Designing a nanobody against a Kangiella DUF6916 protein

A phenylalanine, offering its ring from a strand, is the most distinctive residue of this site on the DUF6916 domain-containing protein from Kangiella. Around it lie aliphatic, polar and charged side chains, mostly on strands. The binder is a 125-residue nanobody (VHH). All structures and all gains or losses in binding described here are computed, and none has been checked by experiment.

Target sequence, possibly one domain of the protein: MTTLNQDIFKNSLNTQFSIQHADDKTQLTLIECSNLTSENVPDYERFSLIFESSDALLSQATYTLEHPAMGNQDLFLVPIHGDEKCFQYEAVINRKIDAA

Starting nanobody: EVQLVESGGGLVQPGGSLRLSCAASGVTSDVYYYGWFRQAPGKGREFVATHRNIFGNDRTNYADSVKGRFTISRDNAGNSVYLQMNSLRAEDTAVYYCLFTEYLDVETQEYGDYWGQGTQVTVSS

A model of the two together, with the target as the first chain:
């Protein structure tokens, strides 16, 4: 079982994720992984992911993203920027860190 | 329950200004977005501006076509969101929609996604 922490996403920066749709094949490039973890909430790892695509604007929704290193991952994507050439989407992760 | 009410649209001459308002009641979250999209007749929805607050980290983004002319803001009580539109052009004619998105539970990725009814902006000589 692959743990989906910041490190696996940081190792996947500038690589492409694919969305499987019946009608669409959308490619997203992971362009940012930002640490948002707070020492006030030490049991959680928090981070945001920004994806960029030159394909048509995706509606805000949960999508299944495919990636060679991670397999299929369900992420809620929110459009946060757009121009005539590309759109950017953000996913926010708040992952509980298991005590060892 | 989140309820969105837009107002402030109308008819204005090119080069004029309008301020759109969006009343958003019942909203609290650690991770949220508010913004504006627009739709001209016979076209798909178009991104205009978004403000995002992610665990207290703020950013604001604008579409290139409106950057420098439009400003998104919120009153500090958090009850209203505004879009100040200056130097209006005919191509800004559209129905403008207020959008609010919040994570209800960031760990499970449960979210709320709310749209207003829209307010018409017409820029005509």
């Amino acid at each position: 079982m692959t743990t989906l922490n910041q490190d696996i996403f940081k190792n996947s920066l500038n690589t492409q994720f694919s969305i499987q749709h019946a009608d669409d094949k959308t490619q997203l490039t992971l362009i940012e992984c930002s640490n948002l973890t707070s020492e006030n909430v030490p049991d959680y790892e928090r981070f945001s992911l920004i994806f960029e695509s030159s394909d048509a604007l995706l509606s805000q929704a949960t999508y299944t993203l495919e990636h060679p290193a991670m397999g299929n991952q369900d992420l809620f994507l929110v459009p946060i920027h757009g121009d005539e050439k590309c759109f950017q989407y953000e996913a926010v992760i708040n992952r509980k860190i298991d005590a060892a | 329950e989140v309820q969105l009410v837009e107002s402030g649209g109308g008819l204005v001459q090119p080069g004029g200004s309008l301020r759109l308002s969006c009343a958003a009641s019942g909203v609290t979250s650690d991770v949220y977005y508010y913004g504006w999209f627009r739709q001209a007749p016979g076209k798909g929805r178009e991104f205009v501006a978004t403000h995002r607050n992610i665990f207290g980290n703020d950013r604001t983004n604008y579409a290139d076509s409106v950057k420098g002319r439009f400003t998104i803001s919120r009153d500090n009580a958090g009850n209203s969101v505004y879009l100040q539109m200056n130097s209006l052009r005919a191509e800004d004619t559209a129905v403008y929609y207020c959008l609010f998105t919040e994570y209800l539970d960031v760990e499970t990725q449960e979210y709320g996604d709310y749209w207003g009814q829209g307010t018409q902006v017409t820029v005509s000589s």

Numbering is sequential along each chain and follows no antibody scheme. Swaps are always in the nanobody, and the partners a nanobody residue touches are always the target's. Each mutant is made from the running best and compared with it.

Mutant 1 combines I54F in CDR2 with V106S in CDR3. Ile54 rests on the target's Val92, and Val106 on Val92 and Asn94. The mutant is a better predicted binder and becomes the running best. Phe54 extends to Leu36, Arg46, Ile93 and Asn94 while keeping Val92, and Ser106 hydrogen-bonds to Asn94. Either the broader packing or the polar pairing could account for the gain.

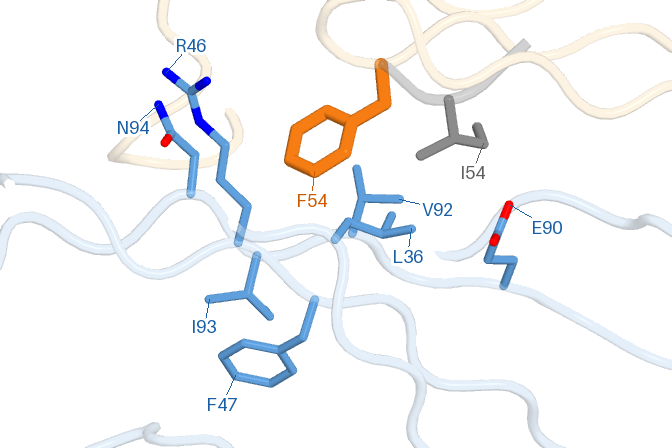
I54F near the target's Leu36, Arg46 and Val92, with the old side chain gray, the new one orange and target residues blue. Only one of the repeated predictions is pictured each time, with dashes for its possible hydrogen bonds; some don't hold up in repeat predictions, and the text doesn't count them.

Mutant 2 carries Y33W in CDR1 and F55Q in CDR2. Tyr33 touches Gln60, Val78 and Pro79, hydrogen-bonding to the Pro79 backbone, while Phe55 lies against Arg46 and Asn94. Predicted binding is far worse. The pose shifts, with Trp33 meeting Val78, Val92 and Glu90, and Gln55 only grazing Ser38, Asn40 and Val41. Glutamine probably cannot replace a flat ring against the arginine.

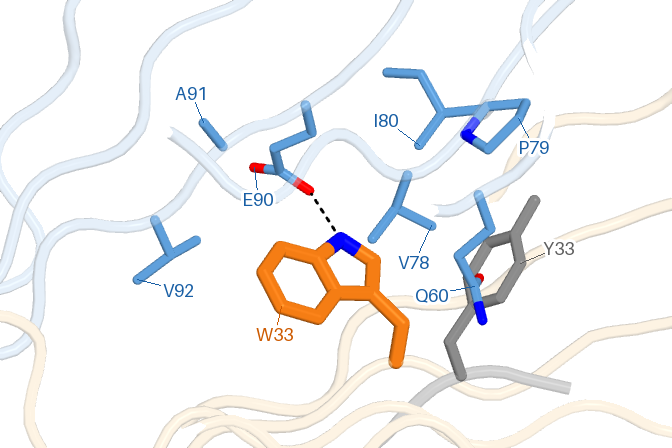
Y33W with the target's Val78, Pro79, Glu90 and Val92.

Mutant 3 brings together R52K in CDR2 and L99F and Y111N in CDR3. Arg52 forms a salt bridge with Glu90, Leu99 touches Gln60, and Tyr111 leans on Phe76. This is a much poorer predicted binder. No reliable pose emerges, so the cause is unclear, though lysine keeps the charge without arginine's forked hydrogen-bonding tip, and asparagine gives up a ring.

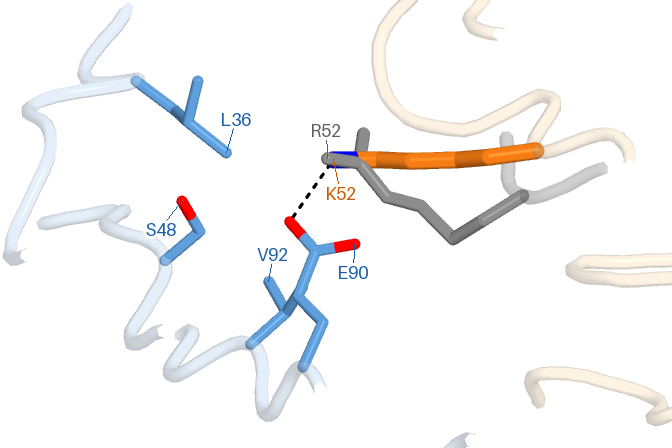
R52K beside the target's Glu90 and Val92.

Mutant 4 pairs T28S in CDR1 with T101I in CDR3. Thr28 has no regular partner, and Thr101 touches Phe76. The mutant is predicted to bind better and takes over as the running best. Ser28 stays out of contact, while Ile101 covers Gln60, Phe76 and Val78. Trading a hydroxyl for more hydrocarbon plausibly suits this largely nonpolar patch. The nanobody's Arg59 also gains a salt bridge to Glu32.

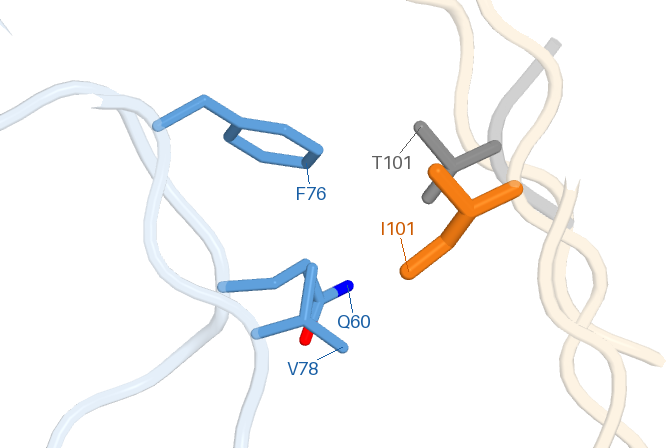
T101I among the target's Gln60, Phe76 and Val78.

Mutant 5 has F54G, L99E and Y111F. Phe54 spans Leu36, Arg46, Val92 and Asn94, Leu99 meets Gln60, and Tyr111 meets Phe76. The prediction is for much worse binding, and the complex cannot be placed with confidence. Glycine removes a packing side chain, glutamate adds charge at a formerly nonpolar position, and phenylalanine drops a hydroxyl; their effects cannot be separated.

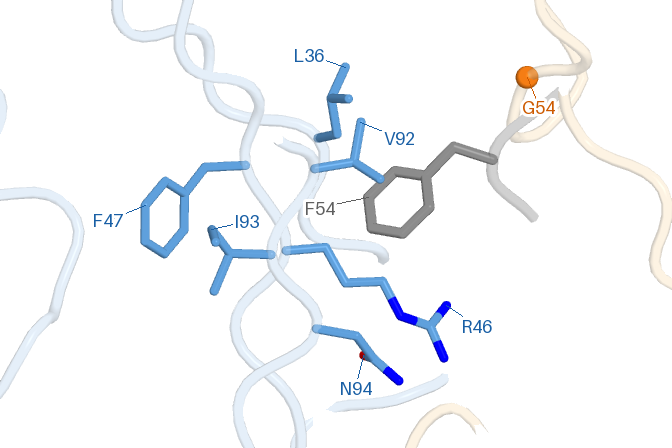
F54G, laid onto the earlier design's pose, near the target's Leu36, Arg46 and Val92.

Mutant 6 alters CDR3 with Y111L and D113Y. Tyr111 sits against Phe76, and Asp113 hydrogen-bonds to Gln60. The result is a far poorer predicted binder. Leu111 still reaches Phe76, and Tyr113 presses on Gln60 and Phe76 without the hydrogen bond. The nanobody's Ile101 loses Val78 and its Tyr103 loses Phe76, suggesting that the reshaped loop fits less well.

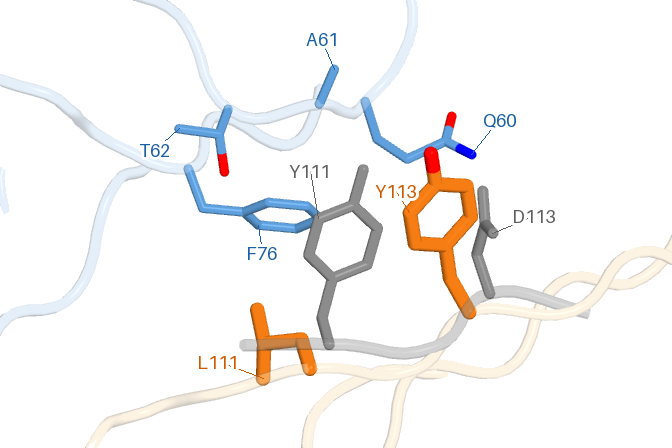
Y111L and D113Y next to the target's Gln60 and Phe76.

Mutant 7 makes the swaps S28T, F54I and L104Y. Of the old residues, only Phe54 has consistent partners: Leu36, Arg46, Val92 and Asn94. It is predicted to bind worse. Ile54 retains just Val92, and neither Thr28 nor CDR3's Tyr104 engages the target. Reduced packing may contribute in this setting, but the other swaps could act indirectly through loop shape.

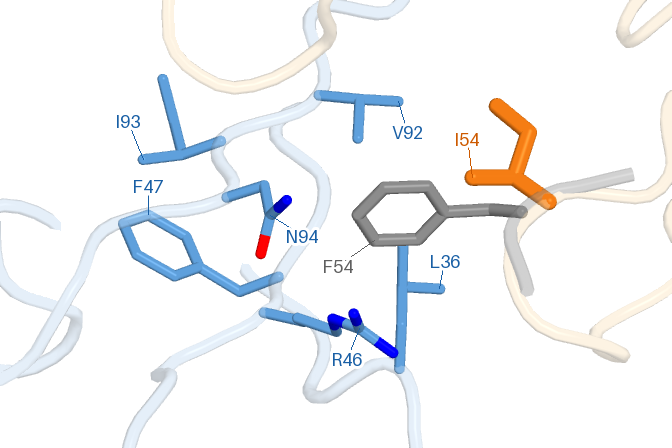
F54I facing the target's Leu36, Arg46 and Val92.

Mutant 8 joins F54Y, L99G and S106L. Phe54 covers the patch around Val92, Leu99 touches Gln60, and Ser106 hydrogen-bonds to Asn94. Binding is predicted to be far worse. Tyr54 keeps most of the packing and bonds to the Ile93 backbone, Leu106 merely rests on Asn94, and Gly99 loses contact. A glycine at the base of CDR3 may leave the loop poorly supported.

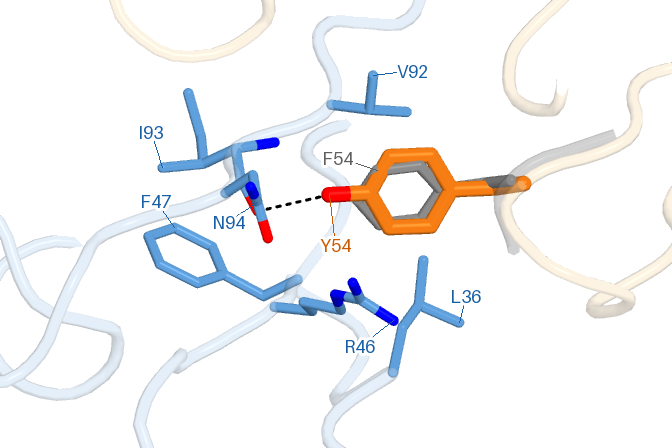
F54Y with the target's Leu36, Arg46, Val92 and Ile93.

Mutant 9 consists of Y33F and I101F. Tyr33 now touches Val78 and hydrogen-bonds to Glu90, while Ile101 fits among Gln60, Phe76 and Val78. The pair makes a much poorer predicted binder, with no dependable pose. Phe33 cannot form the hydroxyl's bond, and Phe101 may be too bulky for the space isoleucine fills.

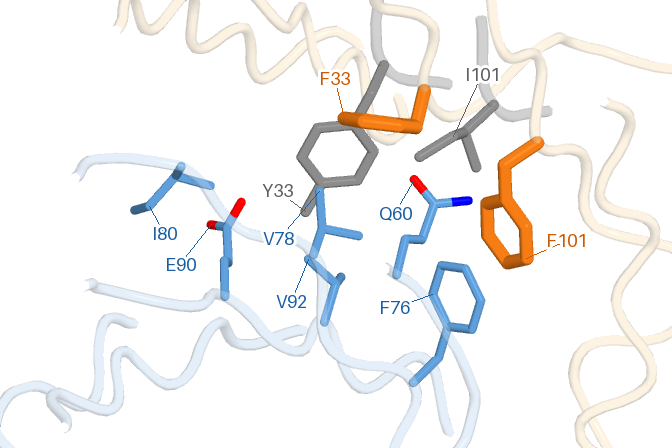
Y33F and I101F near the target's Gln60, Phe76, Val78 and Glu90.

Mutant 10 changes CDR2 through R52I and F55Y. Arg52 pairs with Glu90 and touches Val92, and Phe55 lies on Arg46 and Asn94. Predicted binding is worse. Tyr55 preserves the ring's contacts and adds a hydrogen bond to Asn94, whereas Ile52 only brushes Ile80 and Glu90. The missing salt bridge is the likelier cause.

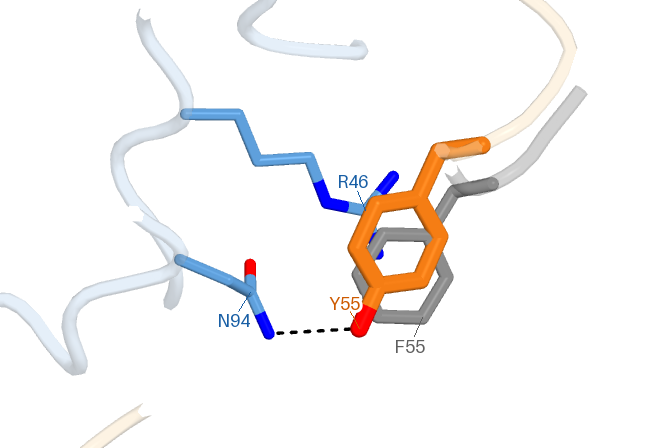
F55Y against the target's Arg46 and Asn94.

Mutant 11 carries Y33I and D113G. Tyr33 touches Val78 and bonds to Glu90, and Asp113 bonds to Gln60. It is predicted to bind about equally well, and the running best stays in place. Ile33 settles on Val78 and Ile80, and Gly113 scarcely reaches Gln60. Both hydrogen bonds appear dispensable here, perhaps because new nonpolar packing compensates.

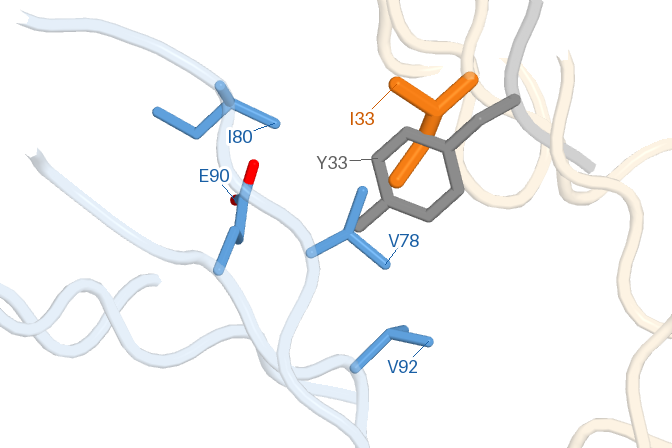
Y33I beside the target's Val78, Ile80 and Glu90.

Mutant 12 combines F55E and Y111L, replacing the ring on Arg46 and Asn94 and a ring on Phe76. It is predicted to bind much worse. Glu55 forms no salt bridge with Arg46 and only skims Asn40, while Leu111 stays on Phe76. The target's arginine seems to serve as a packing surface more than as a charge partner.

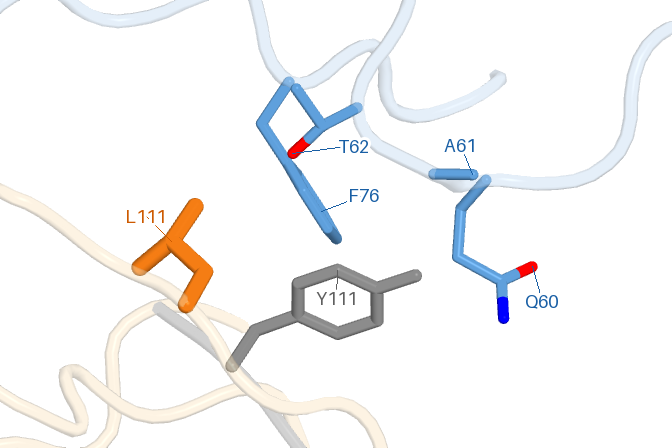
Y111L near the target's Gln60 and Phe76.

Mutant 13 has Y33K, F54M and D113S. Tyr33 contacts Val78 and Glu90, Phe54 contacts Leu36, Arg46, Val92 and Asn94, and Asp113 bonds to Gln60. A far poorer predicted binder results. Lys33 keeps Val78 and forms a salt bridge with Glu90, and Ser113 keeps the Gln60 bond, but Met54 lets go of Val92 and Asn94. The new charge pair apparently cannot offset losses elsewhere.

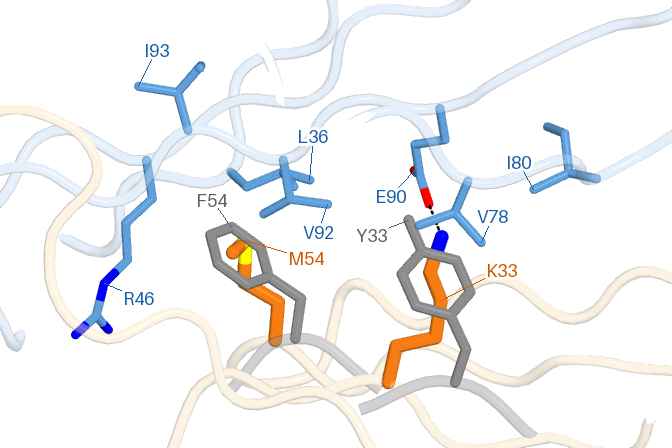
F54M and Y33K with the target's Leu36, Arg46, Val78, Glu90 and Val92.

Mutant 14 pairs N57Y in CDR2 with E107D in CDR3. Asn57 touches Leu36, and Glu107 lies along Tyr44 and hydrogen-bonds to it. The mutant is predicted to bind worse. Tyr57 still touches Leu36, but Asp107 makes only glancing contact with Tyr44, Asn94 and Lys96. Aspartate, one carbon shorter, probably lacks the reach for that bond.

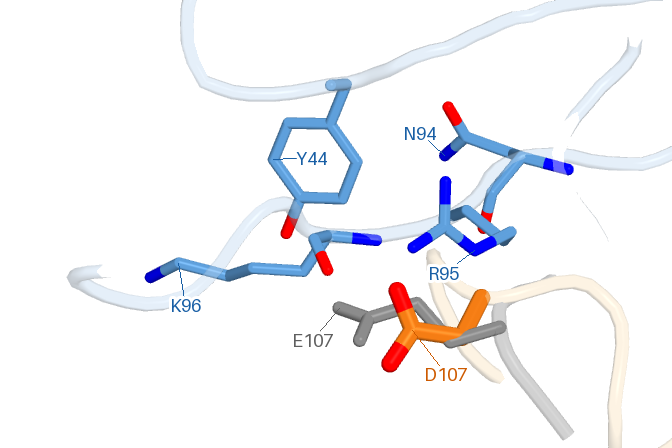
E107D near the target's Tyr44, Asn94 and Lys96.

Mutant 15 introduces Y33E and Y103E. Tyr33 meets Val78 and Glu90, and CDR3's Tyr103 meets Phe76 and Val92. Predicted binding is much worse, and no convincing pose is found. Both swaps put carboxylates against nonpolar surface, and Glu33 would probably also repel the target's Glu90.

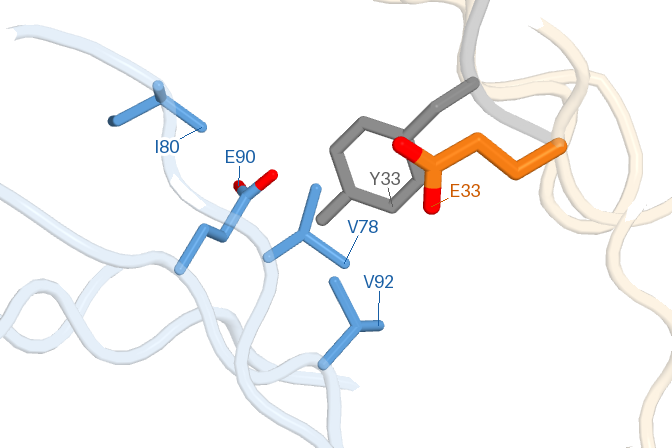
Y33E by the target's Val78, Ile80 and Glu90.

Mutant 16 carries R59H in CDR2 with I101Y and Q109T in CDR3. Arg59 pairs with Glu32, and Ile101 touches Gln60, Phe76 and Val78. Gln109 rests on Phe76 and hydrogen-bonds to the backbone at Phe76 and Val92. This is a far poorer predicted binder. His59 and Thr109 lose regular contact, and Tyr101 keeps only Phe76. The shorter side chains may fall short, and again a ring at 101 seems ill suited.

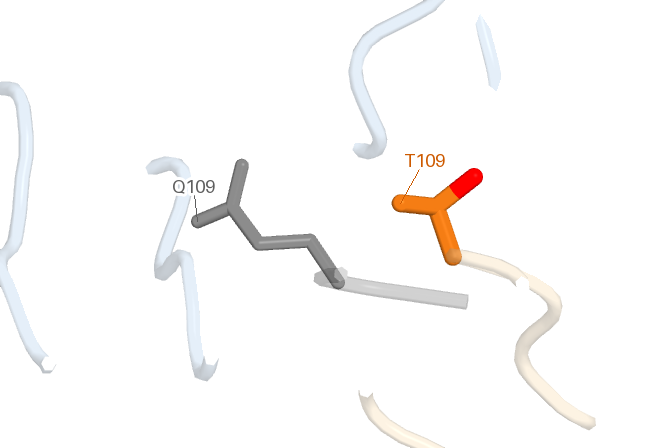
Q109T, with the old binder laid onto the new pose and no target residue close enough to draw.

Mutant 17 applies F55Q and R59I, replacing the ring on Arg46 and Asn94 and the salt-bridge partner of Glu32. The prediction is much worse binding. Gln55 hydrogen-bonds to Ser38 instead, and Ile59 finds no partner. As in mutants 2 and 12, a polar side chain at 55 leaves the surface the ring covered, which probably contributes.

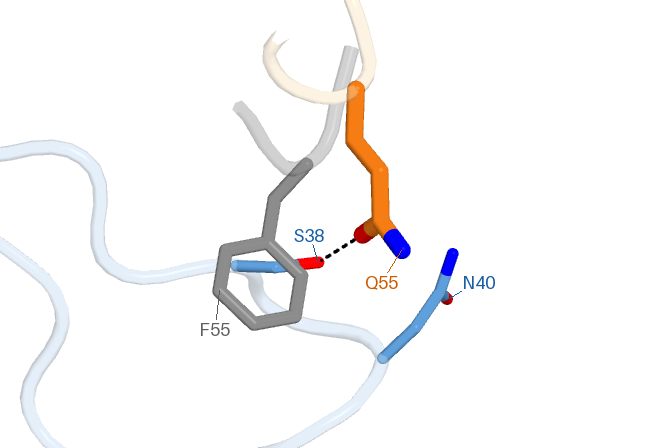
F55Q near the target's Ser38 and Asn40, with the old binder laid onto the new pose.

Mutant 18 combines R52N, Y103P and Y111W. Arg52 engages Glu90 and Val92, Tyr103 touches Phe76 and Val92, and Tyr111 touches Phe76. It is predicted to bind far worse. Asn52 offers Glu90 only a neutral hydrogen bond, Pro103 loses contact, and Trp111 remains on Phe76. The nanobody's Phe54 also leaves Leu36, Arg46 and Asn94, so the damage probably extends beyond the swapped positions.

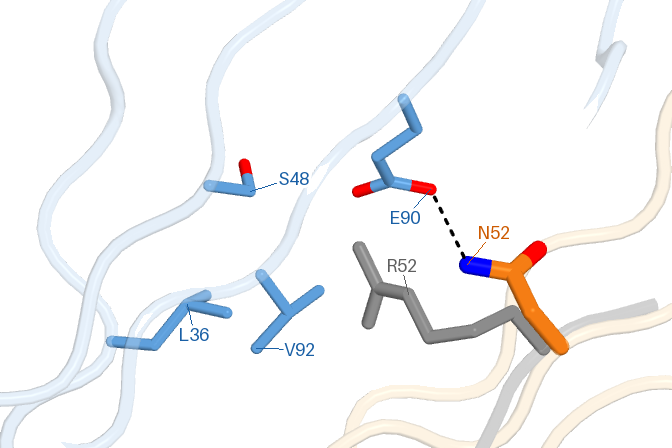
R52N beside the target's Glu90 and Val92.

Mutant 19 carries F54I, D58I and S106V. Phe54 covers Leu36, Arg46, Val92 and Asn94, CDR2's Asp58 has no regular partner, and Ser106 bonds to Asn94. The mutant is a better predicted binder and becomes the running best. Ile54 touches Leu36 and Val92, Val106 rests on Asn94, and Ile58 stays out of contact. The nanobody's Tyr32 gains Val78, Val92 and a hydrogen bond to Glu90. The swaps' own contacts do not explain the gain. Since F54I also appears in the poorer mutant 7, its surroundings seem to matter, and D58I may help indirectly.

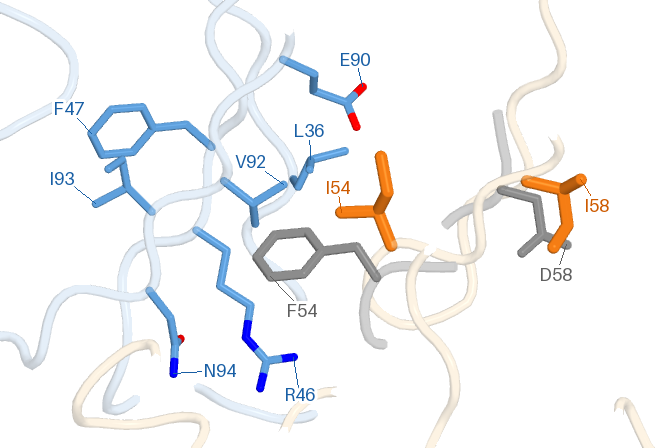
F54I and D58I, with the target's Leu36, Arg46, Glu90 and Val92.

Mutant 19 is the best design overall, a far better predicted binder than the start, with a confidently modelled interface. Positions 54 and 106 have returned to their original residues, leaving T28S, D58I and T101I as the net changes. Of these, only Ile101 consistently touches the target.

Final nanobody: EVQLVESGGGLVQPGGSLRLSCAASGVSSDVYYYGWFRQAPGKGREFVATHRNIFGNIRTNYADSVKGRFTISRDNAGNSVYLQMNSLRAEDTAVYYCLFIEYLDVETQEYGDYWGQGTQVTVSS

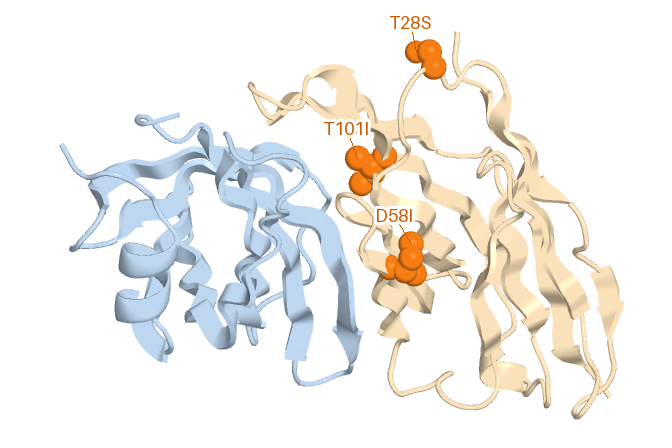
The final complex, with the target pale blue, the nanobody pale orange and side chains that differ from the start as orange spheres.

The predictions favor a binder that covers the target's nonpolar Phe76, Val78, Ile80 and Val92 with well-fitted side chains. In CDR3, that means isoleucine at 101, leucine at 99 beside the target's Gln60, and tyrosine at 111 on Phe76. In CDR2, it means a ring at 55 against the target's Arg46 and Asn94, and isoleucine or phenylalanine at 54 over Val92. Position 33 takes tyrosine, or isoleucine alongside D113G, on the target's Val78.

Among polar contacts, the predictions favor arginines at 52 and 59, both paired with the target's Glu90 in the final model, and a glutamate at 107 long enough to reach Tyr44. Serine and valine both serve at 106. The predictions disfavor rings at 101, polar replacements for the ring at 55, acids facing the nonpolar patch, glycine at 54 or 99, and the replacements tried for the nanobody's Tyr103, Gln109 and Tyr111. Every mutant carries several swaps, so each of these preferences is an inference from combinations.